# A minibinder for the SAV-6107-like HEPN domain-containing protein of Saccharopolyspora

Target sequence: MSDGALATMWAELSSSSLNPILTKHALVLLLRIRIEAAARDVPGRTNPGTGHIQTRLWALATAAPPDEQPAALVTVRRARHIYTATSDYLHARRAAVPTESELESWRGTVEELERLAVLARS

Starting binder sequence: NNDPNILPVLFVRNKKGIVKGYAVASRDKSPFRKIVDPEGEEYYLVRFKKTTSDEEIIEKFKELIGEDPKVTLD

Computed backbone of the complex, before any changes:
């Protein structure tokens, strides 16, 4: 699924008239899908073939030029935290949905991760 | 994009001092590079020959940093 399609789904879900709790769960799931897509191996890229999501995210950061790697590592660490935290919400290990502020912060991190993925493919 | 005979490994040291290494992709030709982020994580990007064993990777890393932390490879 293309990055453009995923951003469109975010906009449509965010503007929907669905129950707010249901909408937030859908947005959480979409964030995970976007993280996995950003870390997906692409044709022509060196691929360990069986790398876990965590390893593929680290590889995305180290693909950046050396002077950009500190910032890329921060982005990847935040994306990994989002991936872990969203597992808790989806598996009902937390009693409440994330706040609007958390969702906006997470979206920003995922968008930056997607930009790193585009640059790594270029 | 990477040298096929080289295995770059990113070592990530958590705040408890435990290290986990990850086989990654990198264009960086430096044999050893320490990266510190402003939020306190320590990262070491090290180039090994692709034929280097896991045990040798761990021992060479410890030698490079002059420490003996707990290290595992993912």
């Amino acid at each position: 699924m293309s990055d453009g399609a995923l951003a469109t789904m975010w906009a449509e879900l965010s503007s929907s008239s669905l129950n707010p709790i249901l909408t937030k769960h859908a947005l959480v799931l979409l964030l995970r899908i976007r993280i996995e897509a950003a870390a997906r191996d692409v044709p022509g890229r060196t691929n360990p073939g069986t790398g876990h999501i965590q390893t593929r995210l680290w590889a995305l950061a180290t693909a950046a030029p050396p002077d950009e790697q500190p910032a890329a590592l921060v982005t990847v660490r935040r994306a990994r935290h989002i991936y872990t935290a969203t597992s808790d919400y989806l598996h009902a290990r937390r009693a409440a949905v994330p706040t609007e502020s958390e969702l906006e912060s997470w979206r920003g991190t995922v968008e930056e991760l997607e930009r790193l993925a585009v640059l790594a493919r270029s | 994009n990477n040298d096929p005979n080289i295995l770059p490994v990113l070592f990530v040291r958590n705040k408890k001092g435990i290290v986990k290494g990850y086989a990654v992709a990198s264009r960086d030709k430096s044999p050893f590079r320490k990266i510190v982020d402003p939020e306190g994580e320590e990262y070491y990007l090290v180039r090994f020959k692709k034929t280097t064993s896991d045990e040798e990777i761990i021992e060479k890393f410890k030698e490079l940093i002059g420490e003996d932390p707990k290290v595992t490879l993912d």

All structures and binding outcomes here are computed predictions, and none has been measured experimentally.

## The binder's acidic patch and nearby residues

Trial 1 puts arginine in place of Glu41, which lies on the binder's fourth strand and packs against target Arg77. Modelling this replacement suggests much poorer binding than that of the starting design, which remains the current lead. The variant has no reliably predicted position on the target. A likely reason is that it removes a negative charge beside Arg77 and brings two positive side chains together.

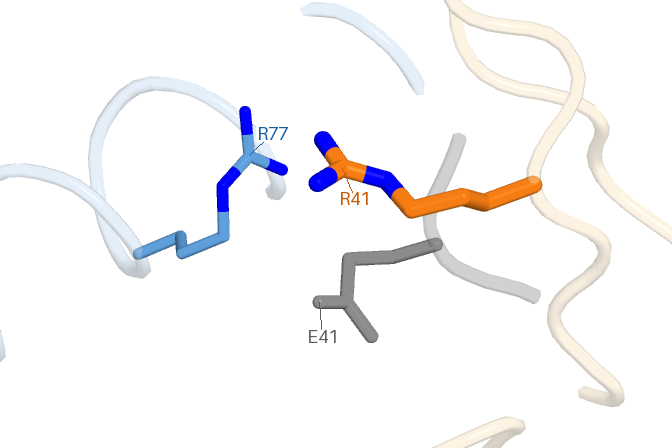
Arginine (orange) in place of binder Glu41 (gray) near target Arg77 (blue), with the variant laid onto the earlier design's pose. The close-ups each come from a single predicted structure, whose polar contacts are dashed; the discussion ignores those that don't recur across predictions.

Trial 2 tests alanine in place of Ser26, a binder loop residue that only grazes target Thr62 and Gln69. This leaves a far weaker predicted binder, and the serine stays. No dependable complex emerges. Alanine differs from serine only in lacking the hydroxyl, so that group may help shape the loop, although such faint target contacts do not explain so large a loss.

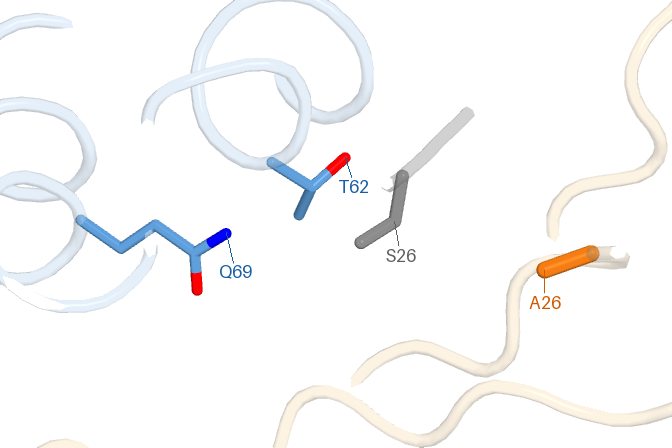
Alanine in place of binder Ser26 near target Thr62 and Gln69, overlaid on the earlier design's pose.

Trial 3 introduces lysine in place of Val36, a residue on the binder's third strand with no persistent target contact. The variant's predicted engagement with the target intensifies, and it becomes the current lead. Lys36 makes no lasting contact either. Elsewhere, binder Arg27 gains a hydrogen bond to the backbone of target Ala63, and binder Glu41 forms a salt bridge with target Arg77, while binder Asp74 loses its hydrogen bond to target Thr55. The benefit therefore seems indirect, perhaps arising from a small adjustment in how the binder sits.

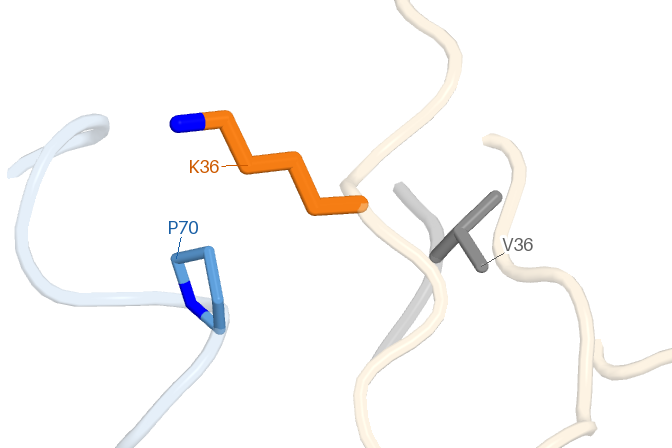
Lysine in place of binder Val36, shown with target Pro70.

Trial 4 returns to arginine in place of binder Glu41, now in the Lys36 background, where the glutamate both packs against target Arg77 and pairs with its charge. This variant is predicted to bind far less tightly than the current lead and is set aside. Again it cannot be placed on the target with confidence. Reversing the charge presumably turns an attraction into a repulsion, which Lys36 does not offset.

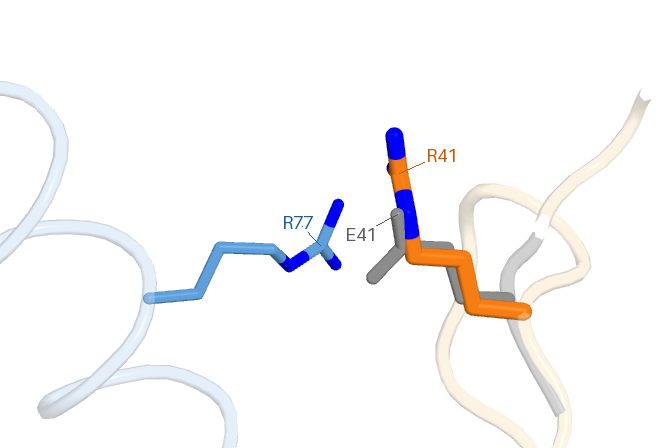
Arginine in place of binder Glu41 beside target Arg77, superimposed on the earlier design's pose.

## The binder's C-terminus

Trial 5 places glutamate at the position of Asp74, the binder's last residue, which now only brushes target Thr55. With this replacement, the binder likely ranks alongside the current lead, which keeps its aspartate. Glu74 touches Thr55 just as lightly. Binder Ala25 gains a backbone-to-backbone hydrogen bond with target Ala63, and binder Arg27 gains a hydrogen bond to the backbone of target Leu119, without evident benefit. The chain end appears to accept either length of acidic side chain.

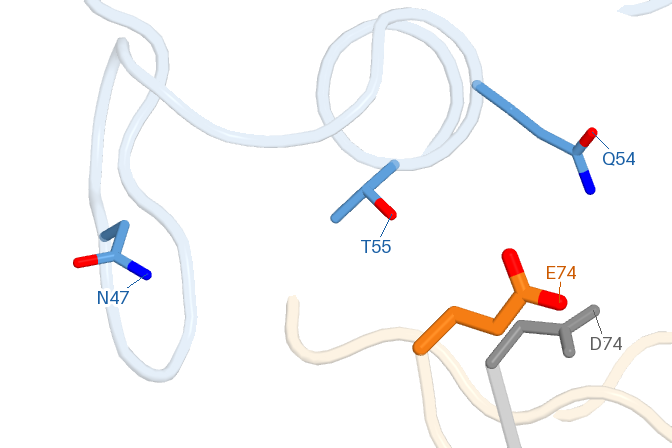
Glutamate in place of binder Asp74, with target Asn47, Gln54 and Thr55.

Trial 6 tries phenylalanine in place of the same binder Asp74, at the fringe of target Thr55. The calculation suggests much poorer binding, so the replacement is dropped. The bound arrangement becomes uncertain. Since glutamate is tolerated, this position may need a charged or polar group, or may have no room for a large hydrophobic ring.

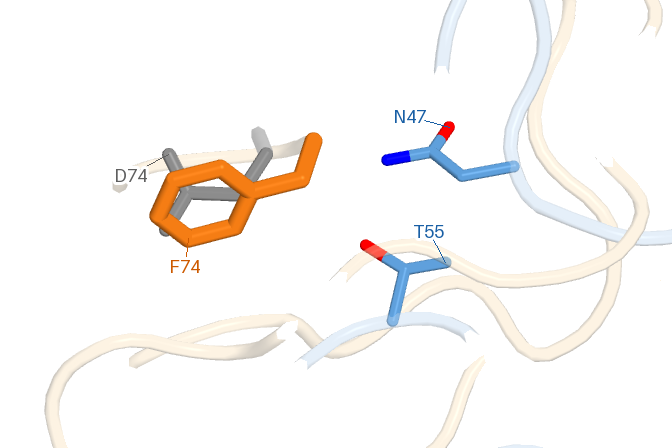
Phenylalanine in place of binder Asp74 near target Asn47 and Thr55, laid onto the earlier design's pose.

## The binder's strands and the loop after strand 2

Trial 7 puts valine in place of Ala23, on the binder's second strand, in slight contact with target Arg45 and Thr55. The change leaves the binder far weaker in prediction and is not retained. No well-defined complex is found. Valine branches immediately next to the backbone, and that shape may fit poorly against the target loop that carries Arg45.

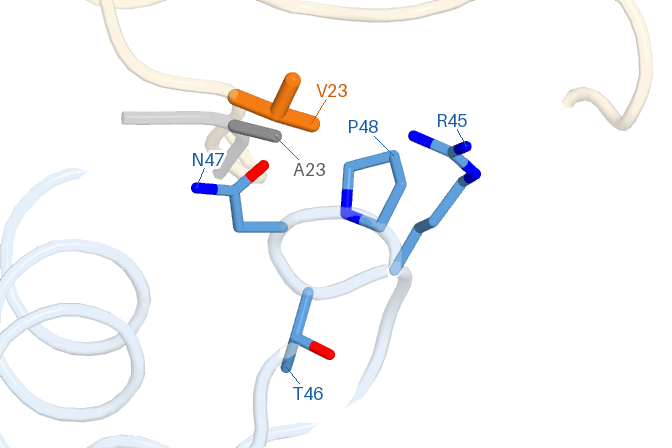
Valine in place of binder Ala23 beside target Arg45, Thr46, Asn47 and Pro48, overlaid on the earlier design's pose.

Trial 8 tests isoleucine in place of Val12, which rests against target Trp58 from the binder's first strand. The variant's engagement with the target likely fades sharply, and valine is kept. Ile12 still packs on Trp58, and binder Ala25 picks up a contact with target Pro43, so the contacts do not account for the loss. One possibility is that the extra carbon disturbs an already close fit around the tryptophan.

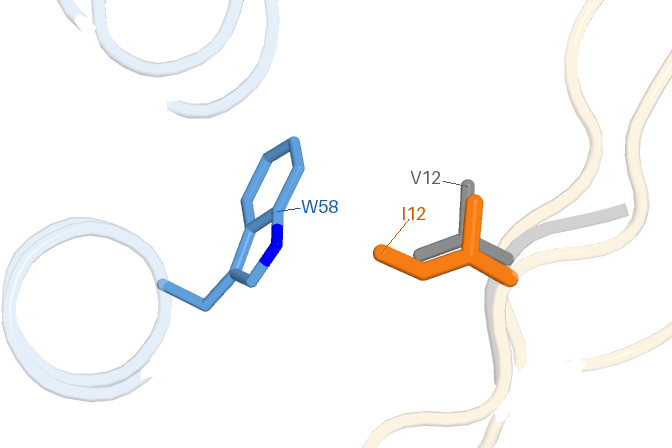
Isoleucine in place of binder Val12, next to target Trp58.

Trial 9 introduces methionine in place of binder Glu41, which lies against target Arg77 and forms a salt bridge with it. The variant is expected to bind much less tightly than the current lead, so Glu41 remains. Its placement on the target is unresolved. Methionine is long enough to pack but carries no charge. Together with the arginine trials, this suggests that losing the acidic group is costly even when no repulsion is added.

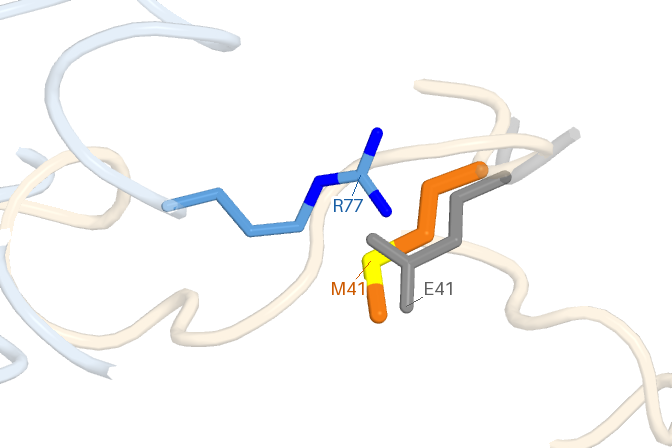
Methionine in place of binder Glu41 near target Arg77, laid onto the earlier design's pose.

Trial 10 examines leucine in place of binder Ser26, the loop residue in glancing contact with target Thr62 and Gln69. With leucine, the binder likely ranks far below the current lead, which is unchanged. The model settles on no convincing complex. Bulk alone is an unlikely explanation, because the smaller alanine also fares badly. Both replacements remove the hydroxyl, which points to a need for a polar group in this loop.

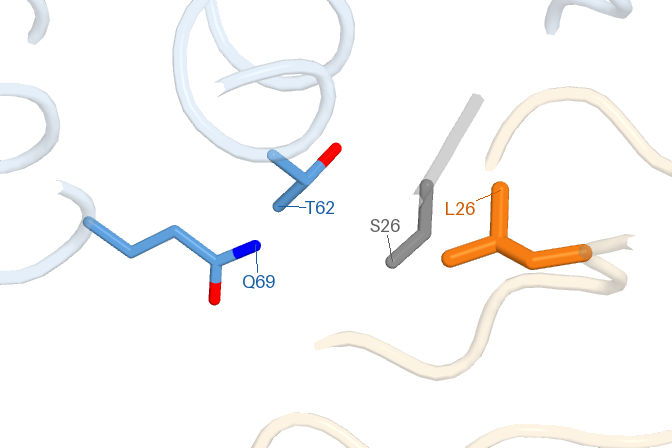
Leucine in place of binder Ser26 near target Thr62 and Gln69, superimposed on the earlier design's pose.

Trial 11 puts methionine in place of Leu7, a residue on the binder's first strand that lightly touches target Arg45. Modelling points to much poorer binding, and leucine stays. The binder shifts on the target, and Met7 has no consistent contact there. Leucine's branched, less flexible side chain may help hold this edge in position, though its light contact would hardly foretell an effect of this size.

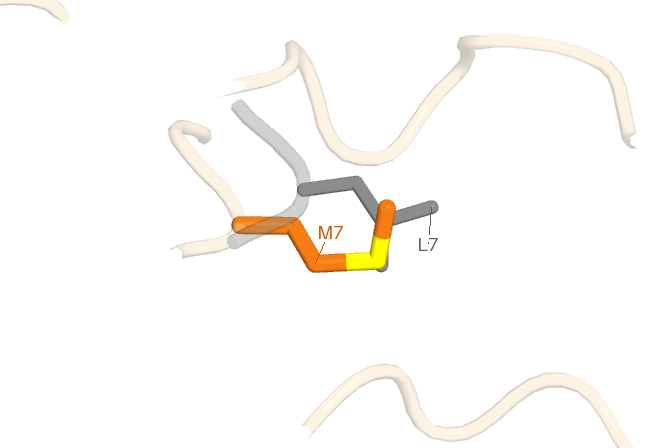
Methionine in place of binder Leu7, with the old binder laid onto the new pose and no target residue close enough to be drawn.

## The surface around target Arg45, Trp58 and Ala63

Trial 12 tests proline in place of binder Ala23, which skims target Arg45 and Thr55. The replacement yields a stronger predicted binder, and this variant, which also carries Lys36, becomes the current lead. Pro23 packs against Arg45. Further away, binder Asp37 gains packing on target Pro70 and Val74, and binder Pro38 on target Pro70. Binder Glu39 loses its packing on target Arg77, and binder Glu41 loses its salt bridge to that residue, so this particular ion pair seems dispensable.

Proline and valine have the same number of side-chain carbons, which suggests that shape matters more than size here. The proline ring restricts the backbone and may offer Arg45 a compact surface that valine's branches cannot.

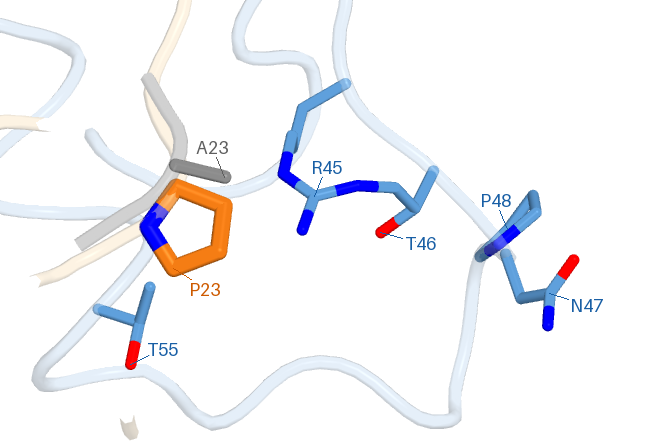
Proline in place of binder Ala23, with target Arg45, Thr46, Asn47, Pro48 and Thr55.

Trial 13 introduces phenylalanine in place of Tyr22, on the binder's second strand, where it packs against target Thr55 and Trp58. The variant's engagement with the target likely remains steady, and the current lead retains tyrosine. Phe22 keeps both contacts. The aromatic ring therefore appears to do the work, with little contribution from the hydroxyl.

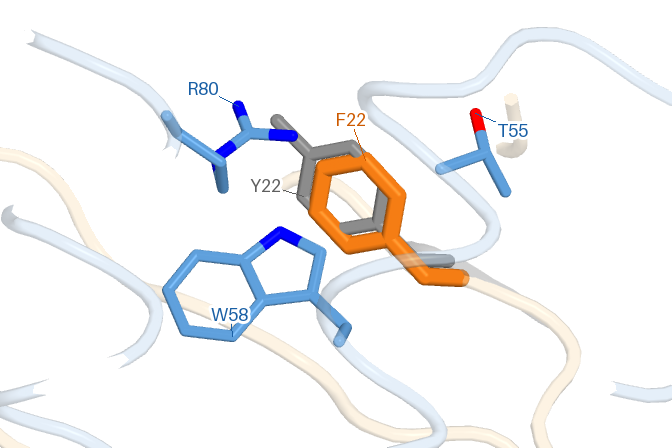
Phenylalanine in place of binder Tyr22, with target Thr55, Trp58 and Arg80.

Trial 14 tries aspartate in place of Arg27, a binder loop residue that hydrogen-bonds to the backbone of target Ala63. This variant is predicted to bind about as tightly as the current lead and is not carried forward. Asp27 has no regular contact with the target. As losing the bond and reversing the charge make little difference, the interaction is probably peripheral, and it is unlikely by itself to explain the gain seen with Lys36.

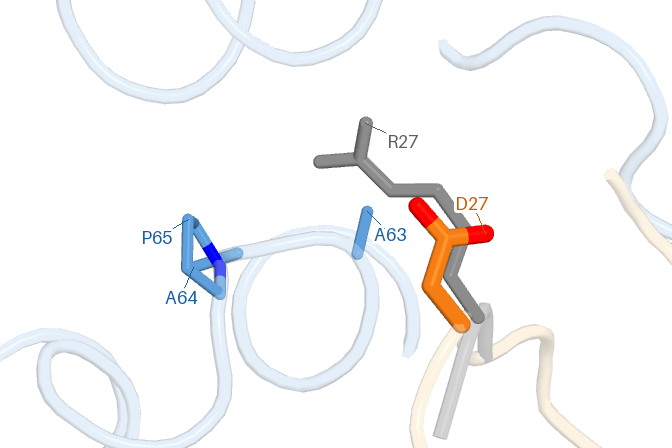
Aspartate in place of binder Arg27, near target Ala63, Ala64 and Pro65.

Trial 15 puts tryptophan in place of Tyr43, on the binder's fourth strand, which packs against target Trp58 and Leu73 and hydrogen-bonds to target Arg77. With tryptophan, the binder likely ranks far below the current lead, and tyrosine is retained. No trustworthy bound structure results. The larger ring system may crowd Trp58 and Leu73, and it lacks the hydroxyl that tyrosine can offer Arg77. This trial does not separate the two effects.

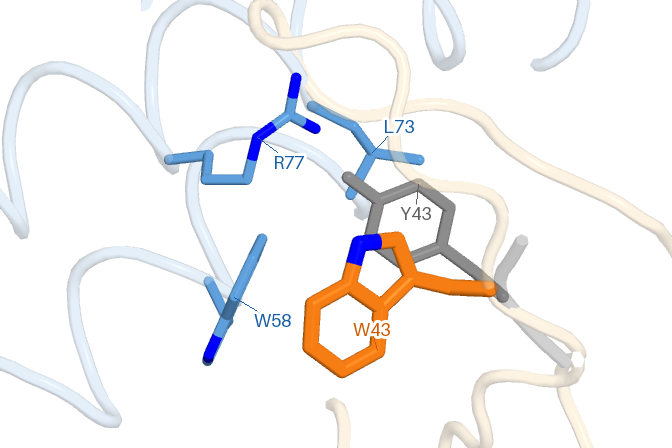
Tryptophan in place of binder Tyr43 near target Trp58, Leu73 and Arg77, overlaid on the earlier design's pose.

Trial 16 tests methionine in place of Leu10, on the binder's first strand, which lies against target Trp58 and Thr62. The prediction indicates poorer binding, and leucine is kept. Met10 still meets Trp58 but exchanges Thr62 for target Leu73. Branched leucine probably fills the space beside Trp58 and Thr62 better than the longer, more flexible methionine does.

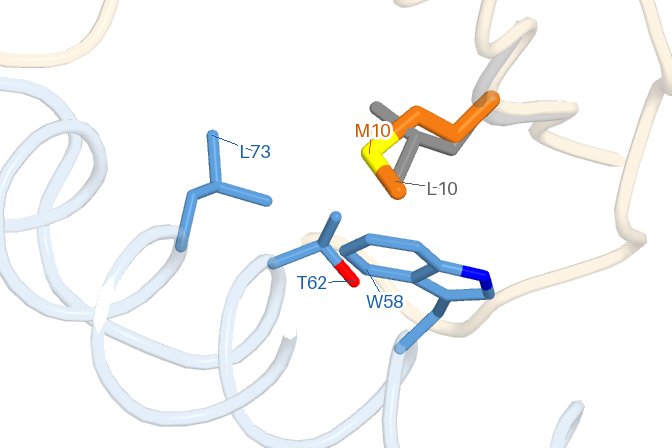
Methionine in place of binder Leu10, with target Trp58, Thr62 and Leu73.

## The complete interface

The best design overall is the one from trial 12, with lysine in place of Val36 and proline in place of Ala23. It is predicted to bind better than the starting design, and its interface is modelled with confidence.

Final binder sequence: NNDPNILPVLFVRNKKGIVKGYPVASRDKSPFRKIKDPEGEEYYLVRFKKTTSDEEIIEKFKELIGEDPKVTLD

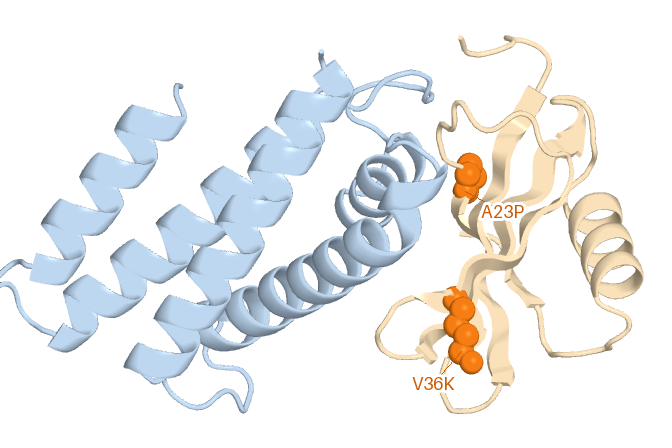
The whole final complex, with the target in pale blue, the binder in pale orange and the side chains that differ from the start as orange spheres.

The predictions favor a closely fitted hydrophobic surface over the target's helices. Binder Leu10, Val12, Tyr22, Val24 and Tyr43 surround target Trp58, while binder Ile35 covers target Pro70 and Leu73. The original aliphatic side chains are preferred at positions 10 and 12. Either tyrosine or phenylalanine serves at 22, and tyrosine is favored over tryptophan at 43.

The target's basic patch calls for acidic partners. Binder Asp37 and Glu39 form salt bridges with target Arg77, Glu39 also reaches target Arg78, and binder Glu41 packs against Arg77. At the edges, the predictions favor binder Leu7 and Pro23 against target Arg45, serine at binder position 26, lysine at 36 and an acidic residue at 74, near target Thr55. Binder position 27 accepts either arginine or aspartate.

The changes to avoid, on these predictions, are removing the acid at binder position 41, placing nonpolar residues at 26, and introducing valine at 23 or phenylalanine at 74. Even conservative replacements that lengthen or enlarge binder Leu7, Leu10, Val12 or Tyr43 are disfavored, so a light contact or a similar side chain is no assurance that a position can be changed freely.